Q: The target is the molecular chaperone Hsp90 from Bacillota, possibly a single domain of it: MTHTQLTQLVQALLDAPQSNPKVKEFAQSWINAEGTPKQEELTKQLVSVAEQNIALIDETIGFAGSELATQILGAEGAANLLQHAKDIKAEGAEFCDCAACVAAKNIIDLKAEIQ

The starting nanobody, numbered sequentially along its chain, is: QVQLVESGGGLVQAGDSLRLSCAASGRTENAFFSGWFRQALGKEREFVAVINWRNGNTYYTDSVKGRFTISRDNAKNTVYLQMNSLKPEDTAVYYCARDDLVYDDSEGDYVAERYWGQGTQVTVSS

The two are predicted to dock like this:
Amino acid sequence: MTHTQLTQLVQALLDAPQSNPKVKEFAQSWINAEGTPKQEELTKQLVSVAEQNIALIDETIGFAGSELATQILGAEGAANLLQHAKDIKAEGAEFCDCAACVAAKNIIDLKAEIQ
Amino acid sequence: QVQLVESGGGLVQAGDSLRLSCAASGRTENAFFSGWFRQALGKEREFVAVINWRNGNTYYTDSVKGRFTISRDNAKNTVYLQMNSLKPEDTAVYYCARDDLVYDDSEGDYVAERYWGQGTQVTVSS
């Protein structure tokens, strides 16, 4: 794994619309610290931060079927998310596959290399 | 059983601030989302702000972004709504709500189960 590859993963966390605002703040700080020892300190926290951003597929199903999801995403958006989440769960997914969750999962998968 | 008790409502002038509180008692371990909804006279209840208990994500309706802040105190099982720069159109009964994530045997999957408080009146005069 190269520094450039890790930067791309952190940028994906920042860019994903669904990412937690605190995770976005951390991702921006990590990027802004490029070329400094602070970036290495922040790197030790990346997996923990990514874990805050990921959703279990059962959480996504519960959310997507709720009145709250209808209010946030609209009825069509909530129904599409619910059906998609159930489909991928039936195929064995443990986590949501939205951009924020994919970015978080990719960082979590690097735990042995980062820590 | 989950019980939600709101407090902090009142009568204020435009531009003032208020802080609403929602204390939860009873079963607390399944909390998924908590938040605030409001209902103005003659209108449907609308979403104001919610927070995800697991990841801290917050969502706001457009008309309150930048003015309202939702937060929580885990030790007190309490959710807050800080309302700044209040406008007459913010006048409503404000309801605390909590969604729990539960497995529903009849659905064969997870669902959100919602609980409501009784509401607190917020009135903003010109």

A: All structures and binding effects here are computed estimates that experiments would still have to confirm.

Q: What does N57F do in the binder's CDR2?

A: It is predicted to be helpful and becomes the current lead. Asparagine hydrogen-bonded to and rested against target N20. Phenylalanine gives up that bond but packs against both N20 and P21, suggesting that a broad nonpolar surface is worth more here.

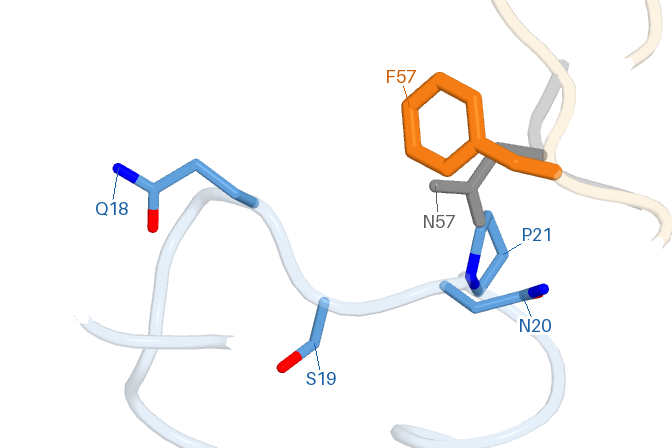
N57F near target Q18, S19, N20 and P21, with the old side chain gray, the new one orange and target residues blue. Here and below, any dashes link polar atoms that lie close in one sampled model; the description keeps to bonds found in a majority of the models.

Q: What about L101R with D109E in CDR3?

A: The variant is far inferior by the score, with no reliable binding pose. Binder L101 lay against target E59, while D109 touched I61 and formed a salt bridge to K89, close to the like-charged D58. Arginine might seem suited to this acidic patch, but the lost contacts cannot tell us which substitution is responsible.

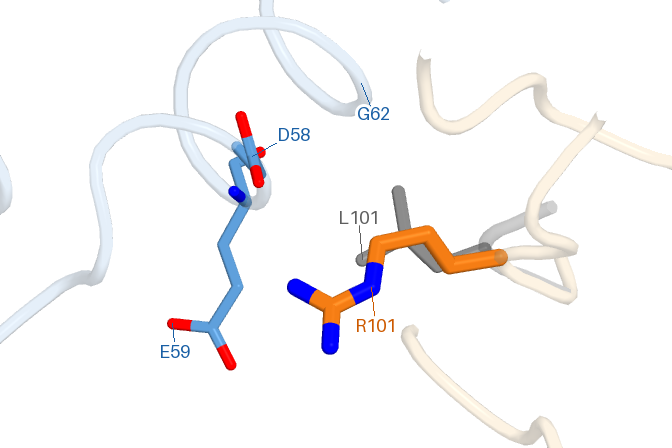
L101R overlaid on the earlier pose, near target D58, E59 and G62.

Q: And R54H, G56T and L101K together?

A: They are predicted to be very harmful, leaving the pose uncertain. Binder R54 made a salt bridge to target E59 and a hydrogen bond to the I54 backbone, while G56 only grazed N20. Shorter, mostly neutral histidine probably cannot replace arginine, though L101 is also lost again.

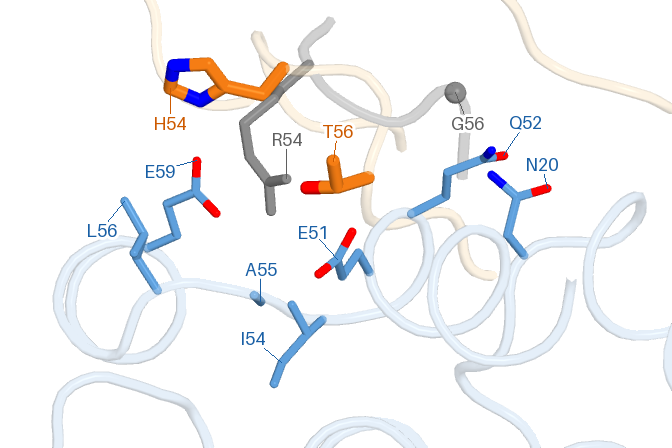
R54H and G56T near target N20, I54 and E59.

Q: How does N55Y with Y59W fare?

A: It is inferior by the score. Binder N55 hydrogen-bonded to target N20 and Q52. Tyrosine instead bonds to target E59 and the I54 backbone, while binder R54 loses its own bond to that backbone. Tryptophan keeps the contact with target I72. The new bonds may not repay the disturbed ones.

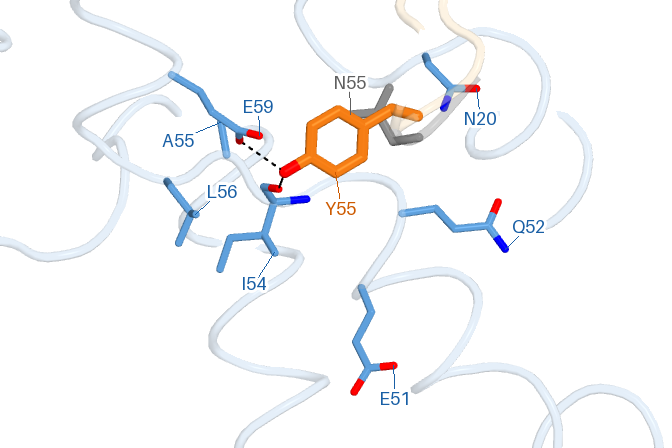
N55Y near target N20, Q52, I54 and E59.

Q: What happens with F33N in CDR1?

A: It is predicted to be harmless but no real gain, so the current lead stays. The ring packed against target F63 and L68, which asparagine hardly reaches. That packing apparently contributes little overall.

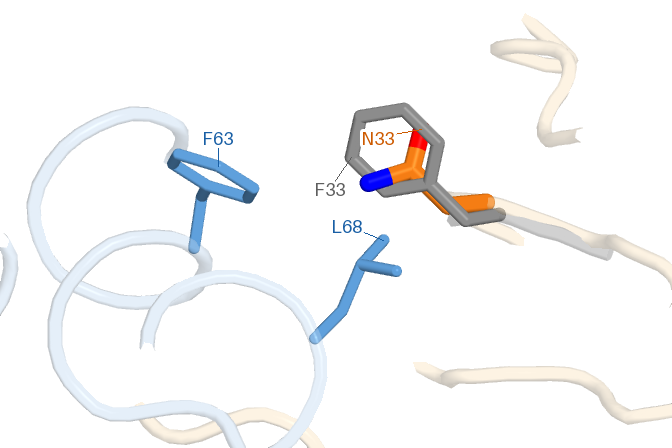
F33N beside target F63 and L68.

Q: What of F57Y, D109E and Y110F?

A: By the score this variant is far inferior, and it has no dependable pose. The original residues touched target N20 and P21, I61 and K89, and D58, respectively. Each substitution is chemically conservative, and the contacts do not explain so large a drop.

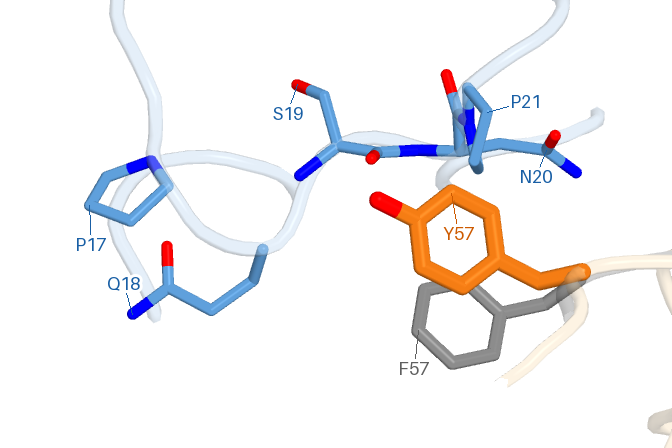
F57Y overlaid on the earlier pose, near target Q18, N20 and P21.

Q: How about F32L, N52F and D109Q?

A: The combination is superior by the score, and all three enter the current lead. Binder L32 keeps target E59 and trades F63 for G62, while F52 packs on F63, where asparagine had no steady contact. Q109 still touches I61, giving up the K89 salt bridge but also the repulsion from D58.

Binder F57 now leaves N20 and lies against target Q18, S19, N53, I54, A100 and C101. Added packing and charge relief are both plausible causes, but neither is isolated.

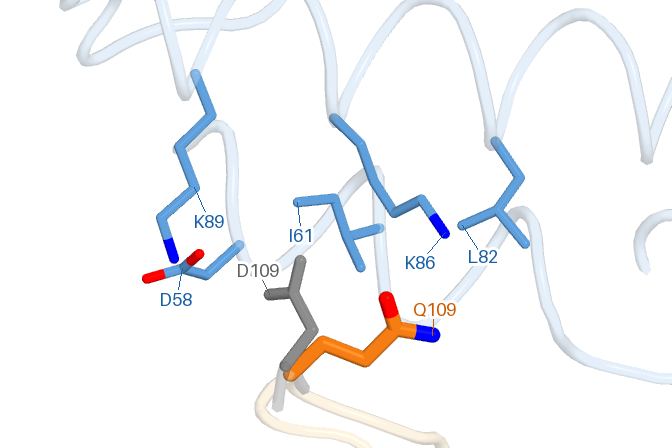
D109Q near target D58, I61, K86 and K89.

Q: What follows from F57L, Y59E and R114K?

A: The set is predicted to be harmful. Leucine only brushes the target's Q18 to P21 loop, and glutamate loses tyrosine's packing on Q18 and I72. Binder position 114 is marginal with either residue. A backbone hydrogen bond between binder T58 and target Q18 also disappears, so the two rings may help seat CDR2.

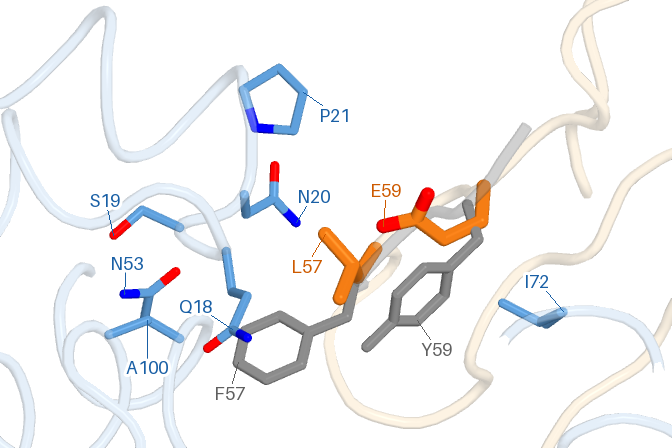
F57L and Y59E near target Q18, N53, I72 and A100.

Q: And N55P with G56N?

A: This pair is inferior by the score. Binder N56 gains packing on target N20, but P55 only rests on N53, losing asparagine's hydrogen bonds to N20 and I54. Proline has no backbone NH to donate and restricts the loop's shape, which may matter here.

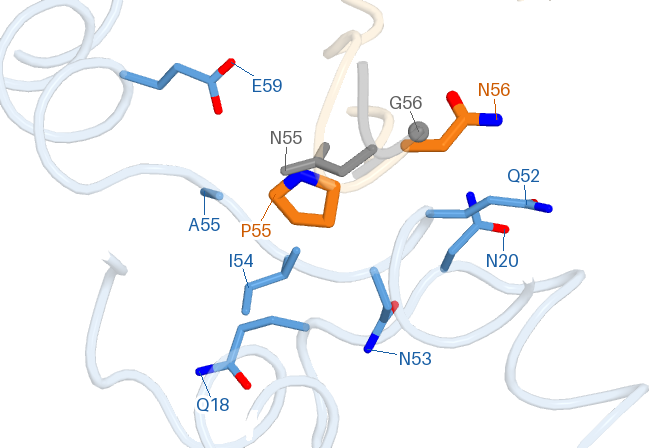
N55P and G56N near target N20, N53 and I54.

Q: What do F57G and Q109G do?

A: They are predicted to be severely harmful, and no trustworthy pose emerges. Glycine removes both the ring's broad contact and glutamine's packing on target I61, and probably loosens both loops.

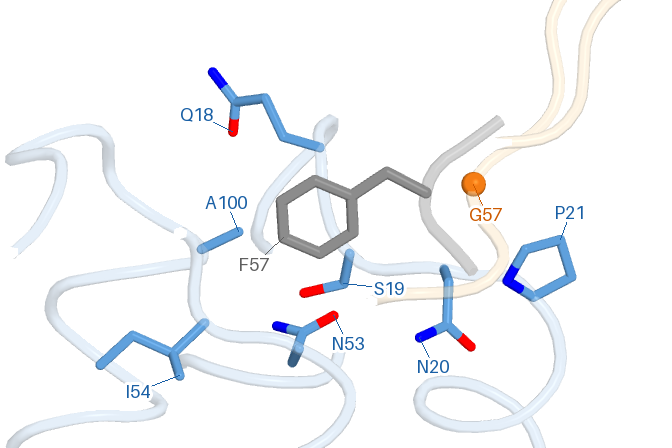
F57G near target Q18, N53, I54 and A100.

Q: How do F33M, F52N and F57Q compare?

A: The variant comes out far inferior by the score. Methionine preserves packing on target F63 and L68, but N52 loses hold of F63. Binder Q57 hydrogen-bonds to the target Q18 backbone and gives up the ring's other partners. One polar bond seems a poor exchange for two aromatic surfaces.

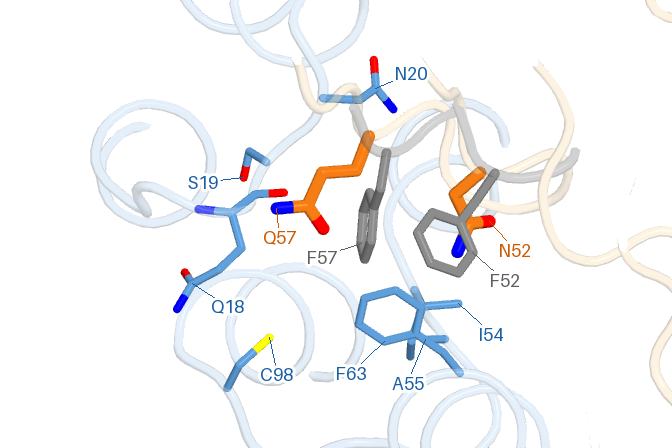
F57Q and F52N near target Q18, I54 and F63.

Q: What about L32H with V50K?

A: Together they are predicted to be very harmful, with the pose unresolved. Binder L32 touched target E59 and G62, and V50 sat against L68. Burying lysine's charge against leucine is a likely cost, though histidine may contribute.

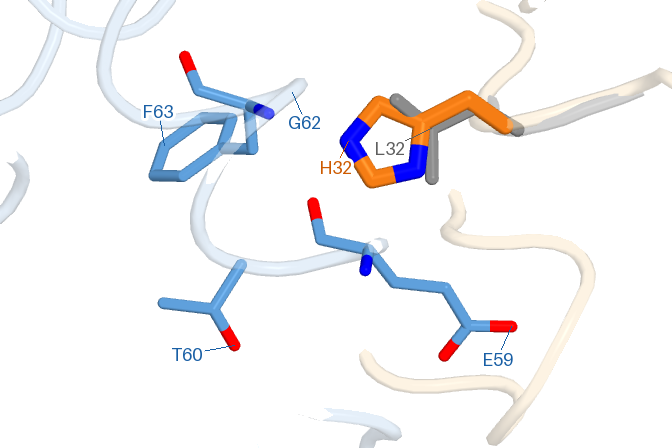
L32H overlaid on the earlier pose, near target E59, G62 and F63.

Q: And V50I, Y59R and Y110L?

A: These are far inferior by the score, again without a reliable pose. The replaced residues packed on target L68, Q18 and I72, and D58, respectively. Losing two tyrosine rings or crowding L68 could each be responsible.

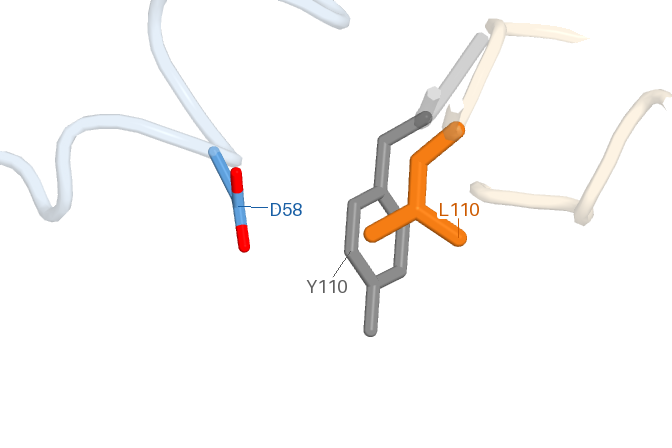
Y110L beside target D58.

Q: What does F57L do alone?

A: It is predicted to be strongly harmful. Of the ring's partners, leucine keeps only target Q18. Binder R54 and N55 lose their hydrogen bonds to the target I54 backbone, and T58 loses its bond to Q18. Hydrophobicity alone thus seems insufficient, with the ring apparently positioning its neighbors. Why the earlier variant containing F57L suffers less is unclear.

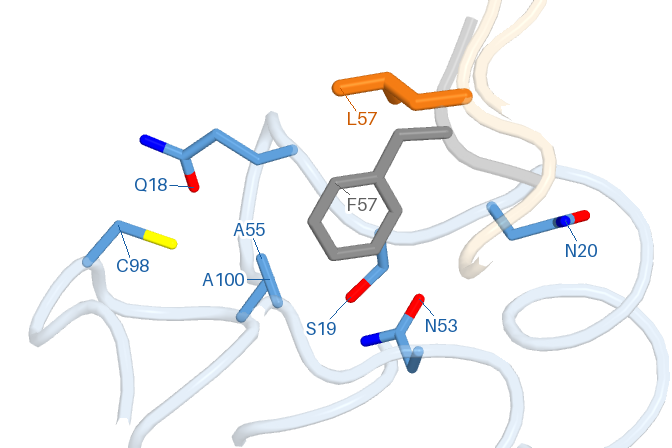
F57L near target Q18, S19, N53 and A100.

Q: What about F33N with G56K?

A: The pair is superior by the score and joins the current lead. Binder K56 packs against target N20, which glycine only grazed. N33 largely withdraws from target F63 and L68, while L32 shifts from G62 to F63. F33N alone was neutral, which hints at lysine, but that was in an earlier background.

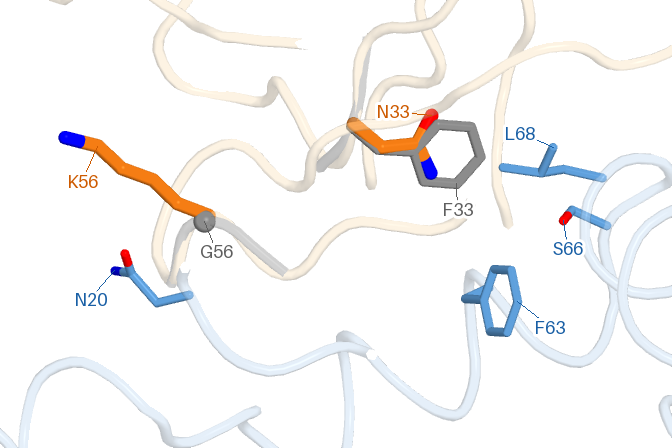
F33N and G56K near target N20, F63 and L68.

Q: Which design is best overall?

A: The one carrying F32L, F33N, N52F, G56K, N57F and D109Q. It is far superior to the start by the score and has a confidently predicted interface: QVQLVESGGGLVQAGDSLRLSCAASGRTENALNSGWFRQALGKEREFVAVIFWRNKFTYYTDSVKGRFTISRDNAKNTVYLQMNSLKPEDTAVYYCARDDLVYDDSEGQYVAERYWGQGTQVTVSS

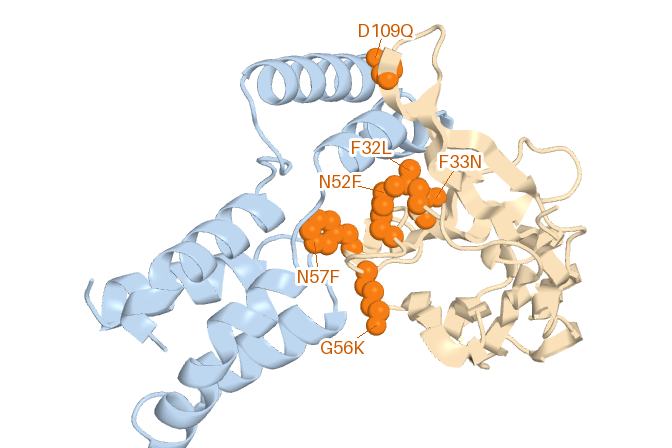
The final complex, with the target pale blue, the binder pale orange and side chains that differ from the start as orange spheres.

Q: What does this target want from a binder?

A: The predictions most clearly favor phenylalanine at binder position 57, spread across target Q18, S19, N53, I54, A100 and C101. Around it, they favor R54 pairing with target E59, and N55 and T58 hydrogen-bonding to the target's loops. The hydrophobic patch of target F63, L68 and I72 suits nonpolar or aromatic partners at binder 32, 37, 47, 50, 52 and 59, while 33 needs no ring. Binder K56 against target N20 and a neutral Q109 near D58, bonding to K86, also fit.

The predictions disfavor shrinking F57. With less certainty, since these substitutions came in groups, they also disfavor proline or tyrosine at 55, charges at 50, 59 or 101, glutamate at 109, and replacing R54 or Y110.